# Mutating a minibinder against a Paenibacillus DUF4279 protein

The target is a DUF4279 domain-containing protein from Paenibacillus, and the sequence shown may be just one domain of it.

Target sequence: MKVYFSIFGDSFPIDEVTEKLLLNPTESYNKGDVIRKEPSLLLRKETVWNYGIEYEESYDIMDQVNQVLNVLESRKDILIELSKEFEIEFLFMIVICVRDGQGPALYLDKRIIKFAGTINAEIHFDVYDFA

The site includes the target's strand from Glu122 to Asp129, a helical stretch from Lys110 to Thr118, and nearby loops. The binder is an 86-residue miniprotein that begins with no reliably modelled position on the target.

Starting binder: NEDERVLVFSFINRHSDGTVDFLVAIVNADNPEVVEVFSIEDEEEEEEEEEEEEEEEEELREVNFQYRLRKERKKIKKYLERLRRQ

Every structure and binding outcome here is computed, not measured. Mutations are always in the binder, and each mutant is compared with the template, meaning the best design so far.

## The binder's first strand and the loop after it

Q: What does p.Ser10Leu + p.Arg14Trp do to the starting design?

A: Predicted affinity decreases. Both mutations put larger hydrophobic side chains on the first strand, and the second removes a positive charge. Neither design docks convincingly, so contacts cannot explain the difference. The starting design remains the template.

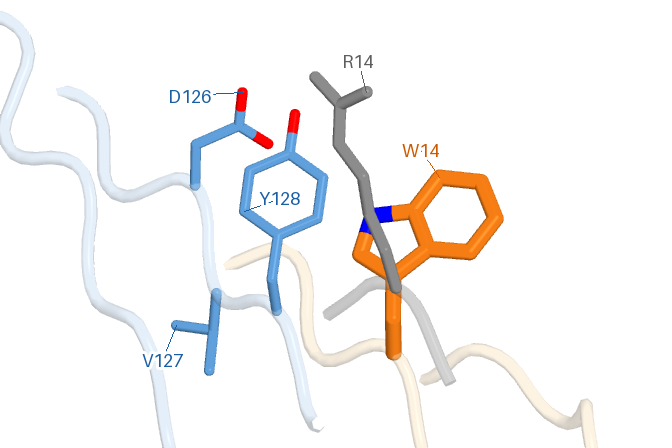
The p.Arg14Trp mutation beside target Asp126, Val127 and Tyr128, with the old side chain gray, the new one orange and target residues blue. In every panel, a dashed line is a polar contact in that particular model; the text follows the consensus of the predictions, so the two can differ.

Q: How does p.Val8Ile + p.Ser16Ala fare?

A: Predicted affinity is essentially unchanged. Adding a carbon at strand position 8 and removing a hydroxyl at loop position 16 leaves the binder without a dependable pose, and the template stays.

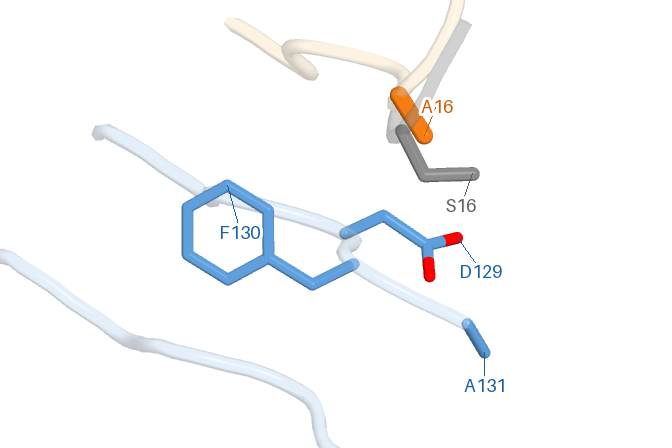
The p.Ser16Ala mutation near target Asp129, Phe130 and Ala131.

Q: What follows from p.Ser10Ile + p.Asn13His?

A: Predicted affinity increases, and a well-defined pose appears. Binder Ile10 forms backbone hydrogen bonds with target Ile123 and Phe125 and rests against His124, while binder His13 touches and hydrogen-bonds to target Asp129.

The binder's strand thus pairs with the target's. Isoleucine's β-branched side chain favors strand geometry, which may help, though the two mutations cannot be credited separately. This mutant becomes the template.

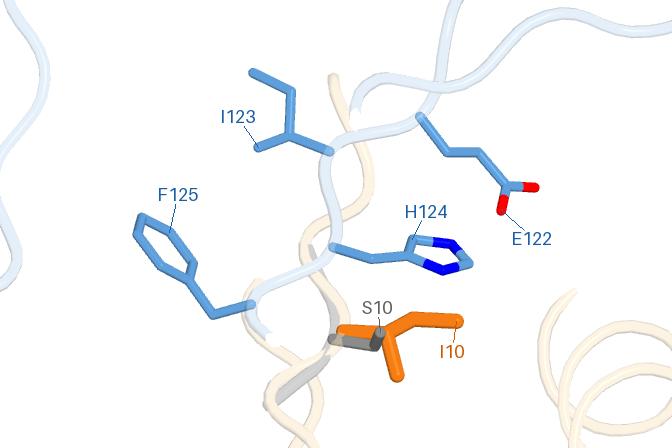
The p.Ser10Ile mutation alongside target Glu122, Ile123, His124 and Phe125.

## The paired strand and the second helix

Q: What happens with p.Leu7Glu + p.Arg73Tyr?

A: Predicted affinity decreases sharply, and the pose becomes uncertain. In the template, strand residue Leu7 nestles against target Ile113 and Ala116. Arg73, on the second helix, lies against target Phe8 and forms salt bridges with Glu89 and Glu122. The mutant puts a charge at a hydrophobic contact and removes one from an acidic patch, and either could be costly. It is discarded.

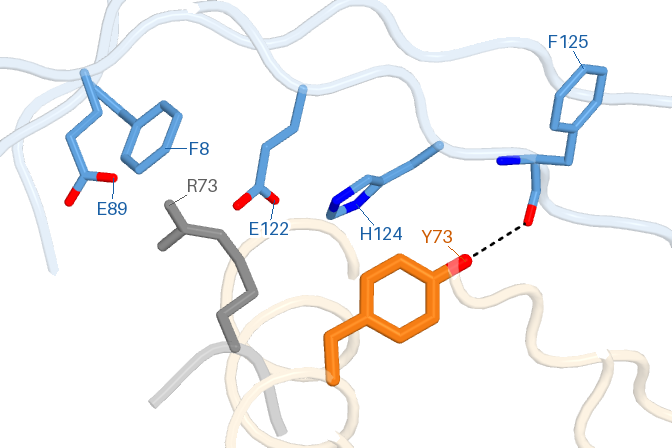
The p.Arg73Tyr mutation near target Phe8, Glu89 and Glu122.

Q: What is the effect of p.Leu7Phe + p.Ser16Ala + p.Ile76Ala?

A: Predicted affinity decreases, so the template stands. Binder Phe7 still meets target Ile113 but touches Gly117 in place of Ala116. Ala16 keeps the backbone hydrogen bond to target Asp129 and adds contact with Phe130. Helix position 76 has no lasting target contact either way. The ring may fit less well than leucine, or the smaller Ala76 may weaken the binder's own packing.

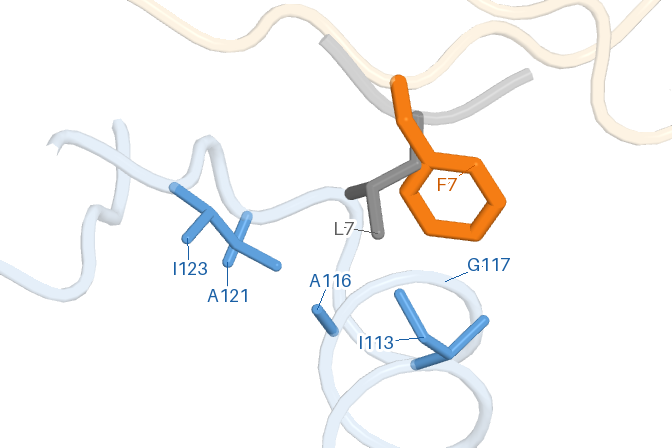
The p.Leu7Phe mutation beside target Ile113, Ala116 and Gly117.

Q: How does the template respond to p.Leu60Phe + p.Phe65Arg + p.Arg73Ala?

A: There is a large decrease in predicted affinity, with no trustworthy pose, and the mutant is dropped. All three positions are on the second helix. In the template, Leu60 leans on target Leu42, Phe65 only grazes target Asp126, and Arg73 bridges target Glu89 and Glu122. Alanine cannot make those salt bridges, a plausible cause, although the other mutations may contribute.

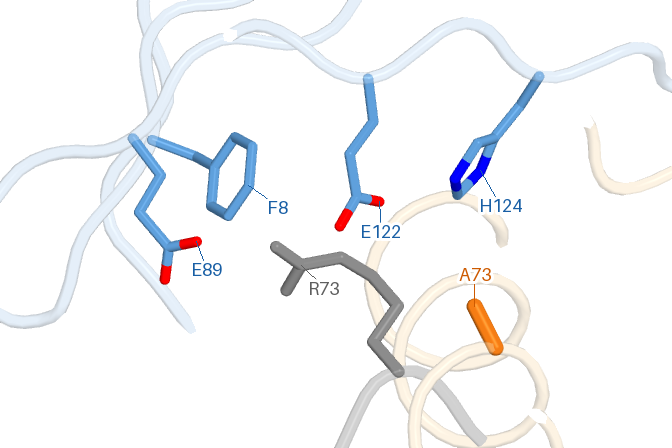
The p.Arg73Ala mutation facing target Phe8, Glu89 and Glu122.

Q: What does p.Phe9Val + p.Ser16Pro bring?

A: Predicted affinity increases, making this the template. Binder Val9 keeps phenylalanine's contacts with target Leu108, Ile123 and Phe125, giving up Ile113. In the loop, Pro16 lies against target Asp129 and Ala131, replacing serine's backbone hydrogen bond to Asp129. Binder Leu7 also gains contact with target Glu122. A compact valine may let the strands sit together more easily, or proline may stiffen the loop in a useful shape.

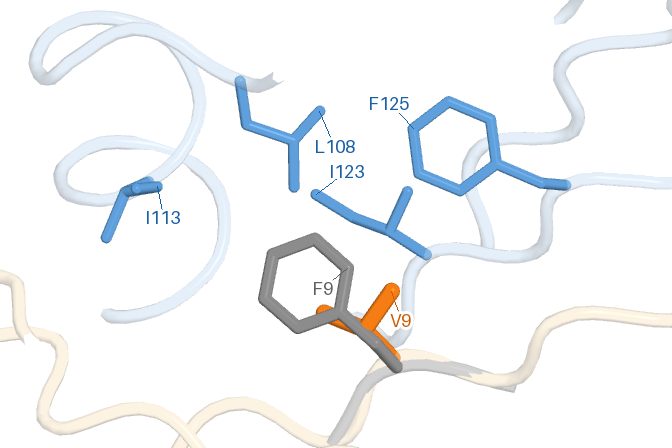
The p.Phe9Val mutation among target Leu108, Ile113, Ile123 and Phe125.

Q: And p.Val8Ile + p.Asp42Pro + p.Asn64His?

A: Again predicted affinity increases, and all three mutations carry forward. Binder Ile8, like valine, touches target Glu122 and bonds through its backbone to Ile123. Loop position 42 makes no persistent target contact before or after. Helix position 64 loses a faint touch on target Lys45, and binder Tyr67 loses its contact there too. The contacts do not account for the gain.

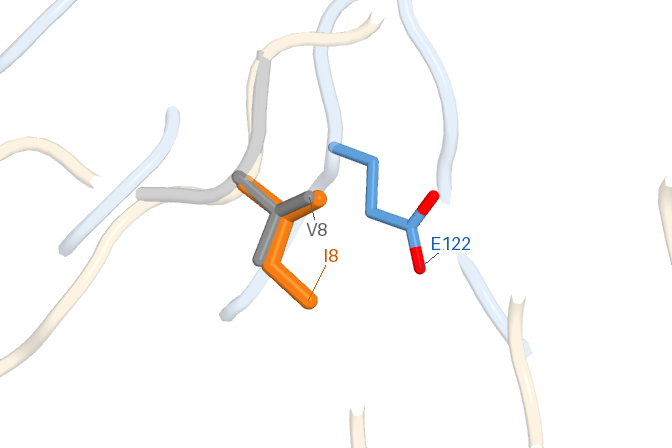
The p.Val8Ile mutation next to target Glu122.

Q: What comes of p.Arg5Gln + p.Arg14Tyr + p.Arg70Met?

A: Predicted affinity decreases steeply, and the template is kept. Binder Tyr14 retains the backbone bonds to target Val127 and Asp129 and lies against Asp126 and Tyr128, but lacks arginine's salt bridge to Asp126 and hydrogen bond to Tyr128. On the helix, Met70 touches target Glu46 without the former salt bridge. Loop residue Gln5 hydrogen-bonds to the backbone of target Gly117, whereas arginine bonded to Thr118.

Binder Arg73 and Lys77 also lose interactions with target Glu122, while binder His13 and Tyr67 gain contact with target Val127 and Lys45, respectively. Lost charge pairing on this acidic surface is the likeliest explanation.

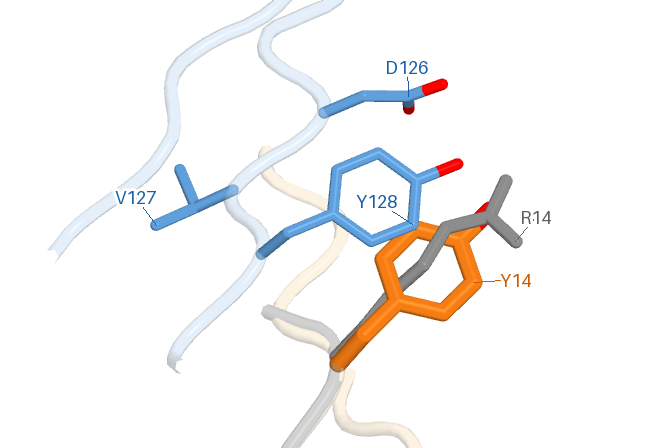
The p.Arg14Tyr mutation beside target Asp126, Val127 and Tyr128.

## The rim of the interface

Q: What does p.Val27Leu + p.Glu56Met do?

A: A large decrease in predicted affinity follows, along with loss of a clear pose. In the template, Val27 on the second strand just brushes target Ile113, and loop residue Glu56 has no stable target contact. Such sparse contacts explain little, though leucine might disturb the binder's own sheet. Neither mutation is kept.

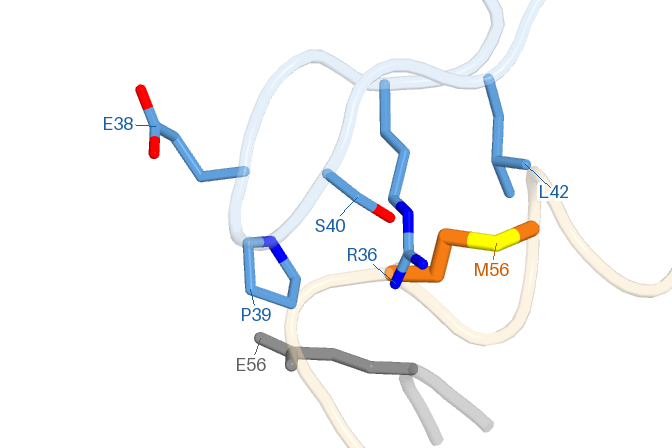
The p.Glu56Met mutation overlaid on the template's pose, near target Arg36, Pro39 and Leu42.

Q: How does p.Asn31Thr + p.Glu72Val compare?

A: Predicted affinity increases, and this mutant takes over as the template. Neither loop position 31 nor helix position 72 holds a contact with the target, before or after, and binder Val63 loses its contact with target Lys45. The benefit is presumably indirect, perhaps through the binder's fold or one fewer negative charge near an acidic site.

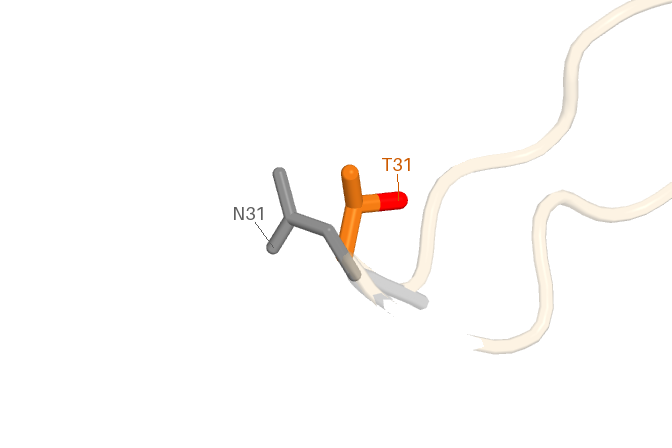
The p.Asn31Thr mutation, with no target residue close enough to draw.

Q: What results from p.Glu56Thr + p.Glu59Asp + p.Leu80Gln?

A: Predicted affinity decreases greatly, so the template holds. Binder Thr56 gains contact with target Pro39. On the helix, Asp59 exchanges glutamate's contact with target Ile35 for one with Leu42 and a salt bridge to Arg36, while position 80 stays clear of the target.

Meanwhile, binder Leu7 loses target Ala116, binder Leu60 loses target Leu42, and binder Lys77 loses its salt bridge to target Glu122. The new rim contacts seem to come with a shift that costs more elsewhere.

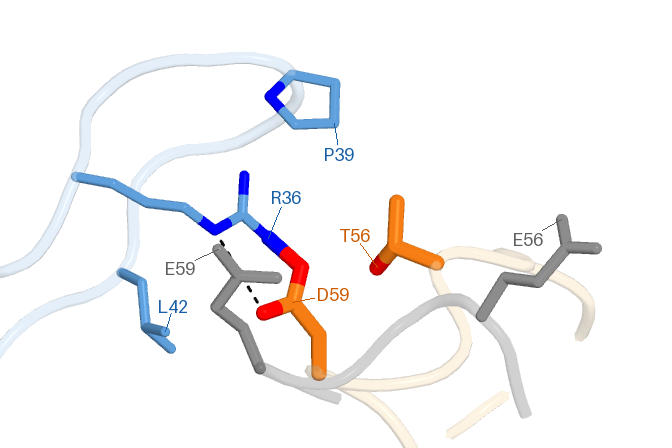
The p.Glu59Asp and p.Glu56Thr mutations near target Arg36, Pro39 and Leu42, with the template overlaid on the mutant's pose.

Q: What about p.Ala29Gly + p.Leu80Gln?

A: Predicted affinity decreases markedly, and the mutant, which has no settled pose, is set aside. The template's loop residue Ala29 lightly touches target Ile113, Lys114 and Gly117, while Leu80 has no regular target contact. Glycine could loosen the loop, and polar glutamine could weaken the helix's packing within the binder.

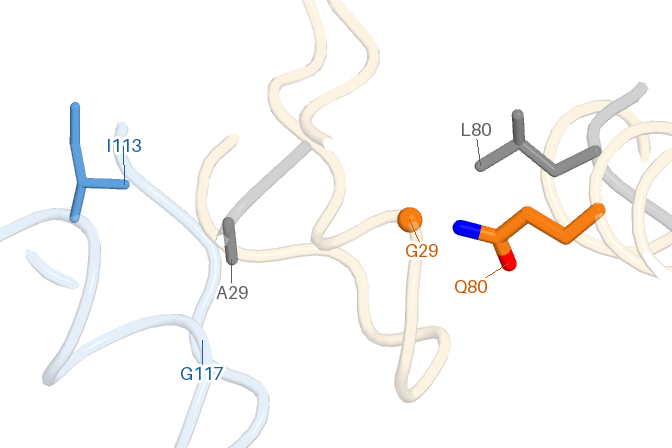
The p.Ala29Gly and p.Leu80Gln mutations overlaid on the template's pose, with target Ile113 and Gly117.

## The target's helical patch and the flanking contacts

Q: What is the outcome of p.Leu7Phe + p.Leu80Gln?

A: Predicted affinity decreases, and the template stays. Binder Phe7 meets the same target residues as leucine: Ile113, Ala116 and Ile123. Nearby, binder Val9 trades target Leu108 for Ile123, suggesting that the ring nudges the strand. Gln80 remains away from the target, but it appears in three mutants with lower predicted affinity and may share the blame.

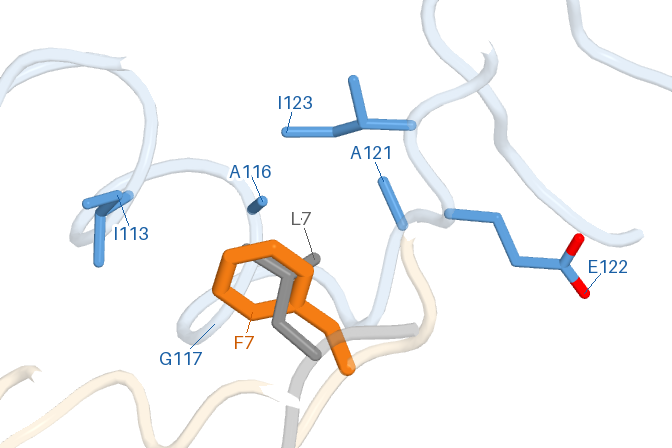
The p.Leu7Phe mutation amid target Ile113, Ala116 and Ile123.

Q: How does p.Leu7Lys + p.Arg73Gln turn out?

A: The decrease in predicted affinity is large, no reliable pose remains, and the mutant is not adopted. Lysine brings a charge to where binder Leu7 meets hydrophobic target Ile113, Ala116 and Ile123. Neutral glutamine cannot replace binder Arg73's salt bridges with target Glu89 and Glu122. As with the earlier pair at these positions, the effects cannot be separated.

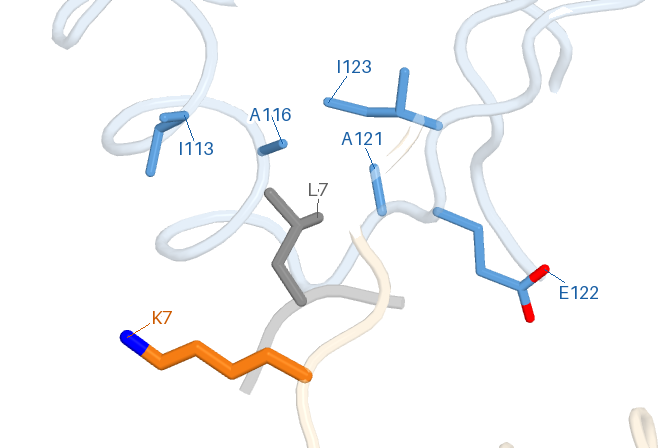
The p.Leu7Lys mutation overlaid on the template's pose, beside target Ile113, Ala116 and Ile123.

Q: What does p.Leu7Tyr + p.Ile10Thr change?

A: Predicted affinity decreases strongly and the docking becomes ambiguous, leaving the template in place. Tyrosine adds bulk and a hydroxyl to binder Leu7's hydrophobic spot. Threonine is β-branched like Ile10 and could in principle keep its backbone bonds to target Ile123 and Phe125, but it offers less nonpolar surface to His124. Either mismatch might unsettle the pairing.

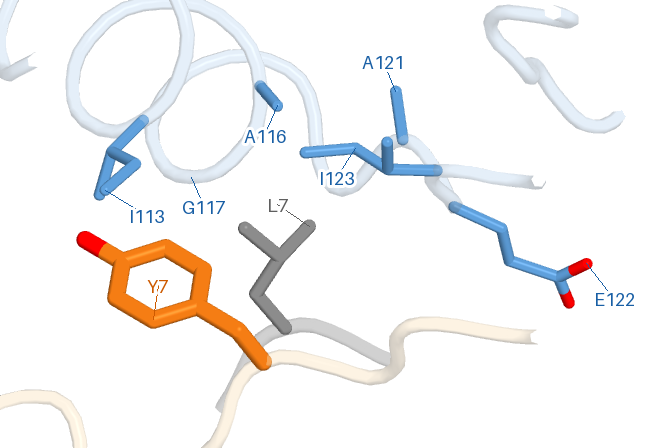
The p.Leu7Tyr mutation near target Ile113, Ala116, Gly117 and Ile123.

Q: Where does p.Ile12Val + p.Arg14Val + p.Ala29Ser lead?

A: To a large decrease in predicted affinity and no credible pose, so none is retained. The template's Ile12 bonds through its backbone to target Phe125 and Val127, which valine should also allow. Valine at 14, however, cannot supply arginine's salt bridge to target Asp126 or side-chain hydrogen bond to Tyr128. That loss is a likely factor, though Ser29 also adds polarity near target Ile113.

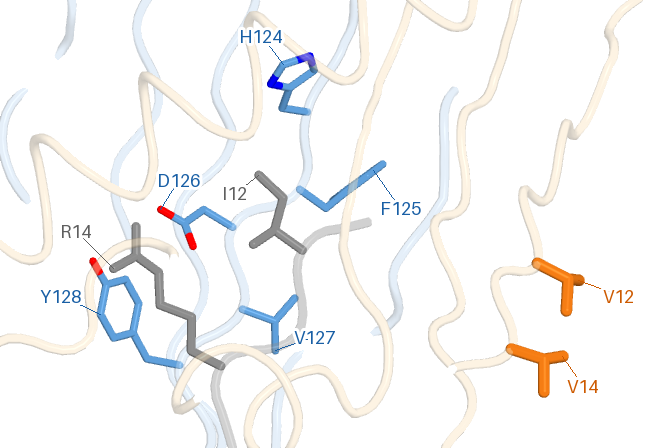
The p.Arg14Val and p.Ile12Val mutations overlaid on the template's pose, along target His124 to Tyr128.

Q: What happens with p.Arg5Pro + p.Glu59Asp?

A: Predicted affinity holds about level, and the template is retained. Binder Pro5 gives up arginine's hydrogen bond and packing with target Thr118, while Asp59 touches target Ile35 just as glutamate does. The Thr118 contact therefore looks dispensable, and Asp59 alone probably does not explain the earlier drop with Thr56 and Gln80.

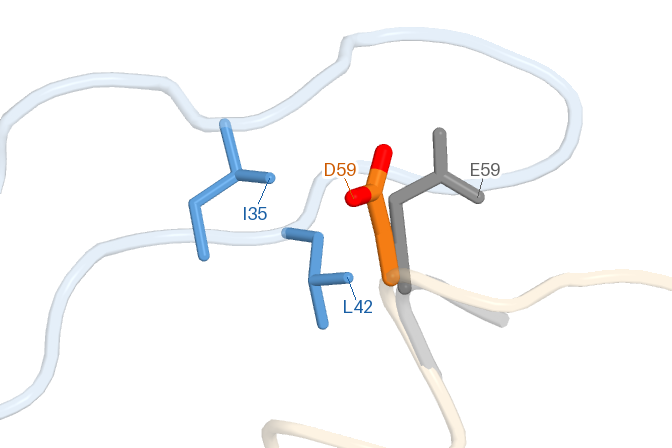
The p.Glu59Asp mutation beside target Ile35 and Leu42.

## The whole interface

The best design carries p.Val8Ile + p.Phe9Val + p.Ser10Ile + p.Asn13His + p.Ser16Pro + p.Asn31Thr + p.Asp42Pro + p.Asn64His + p.Glu72Val. Its interface is confidently modelled, and predicted affinity increases greatly over the start.

Final binder: NEDERVLIVIFIHRHPDGTVDFLVAIVNADTPEVVEVFSIEPEEEEEEEEEEEEEEEEELREVHFQYRLRKVRKKIKKYLERLRRQ

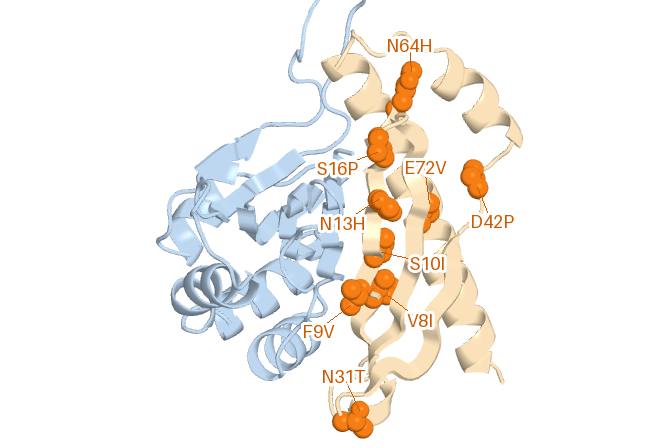
The final complex, with the target pale blue, the binder pale orange and side chains that differ from the start as orange spheres.

The predictions favor a binder strand that pairs with the target's, using the backbone at binder positions 8, 10, 12 and 14 to bond with target Ile123, Phe125, Val127 and Asp129. They favor hydrophobic side chains along it: Leu7 against target Ile113, Ala116 and Ile123, Val9 against Leu108 and Phe125, Ile10 against His124, and Phe11 against Leu106 and Phe125. At the strand's end, binder His13 and Pro16 meet target Asp129.

They also favor positive charges opposite the target's acids, with binder Arg14 at Asp126 and binder Arg73 and Lys77 at Glu89 and Glu122. Binder Leu60 and Leu69 add packing against target Leu42 and His124.

The changes to avoid appear to be charged or aromatic residues at binder position 7, loss of arginine at 14 or 73, and perhaps replacement of Ala29 or Leu80. Each was tried only alongside other mutations, so these cautions are inferences.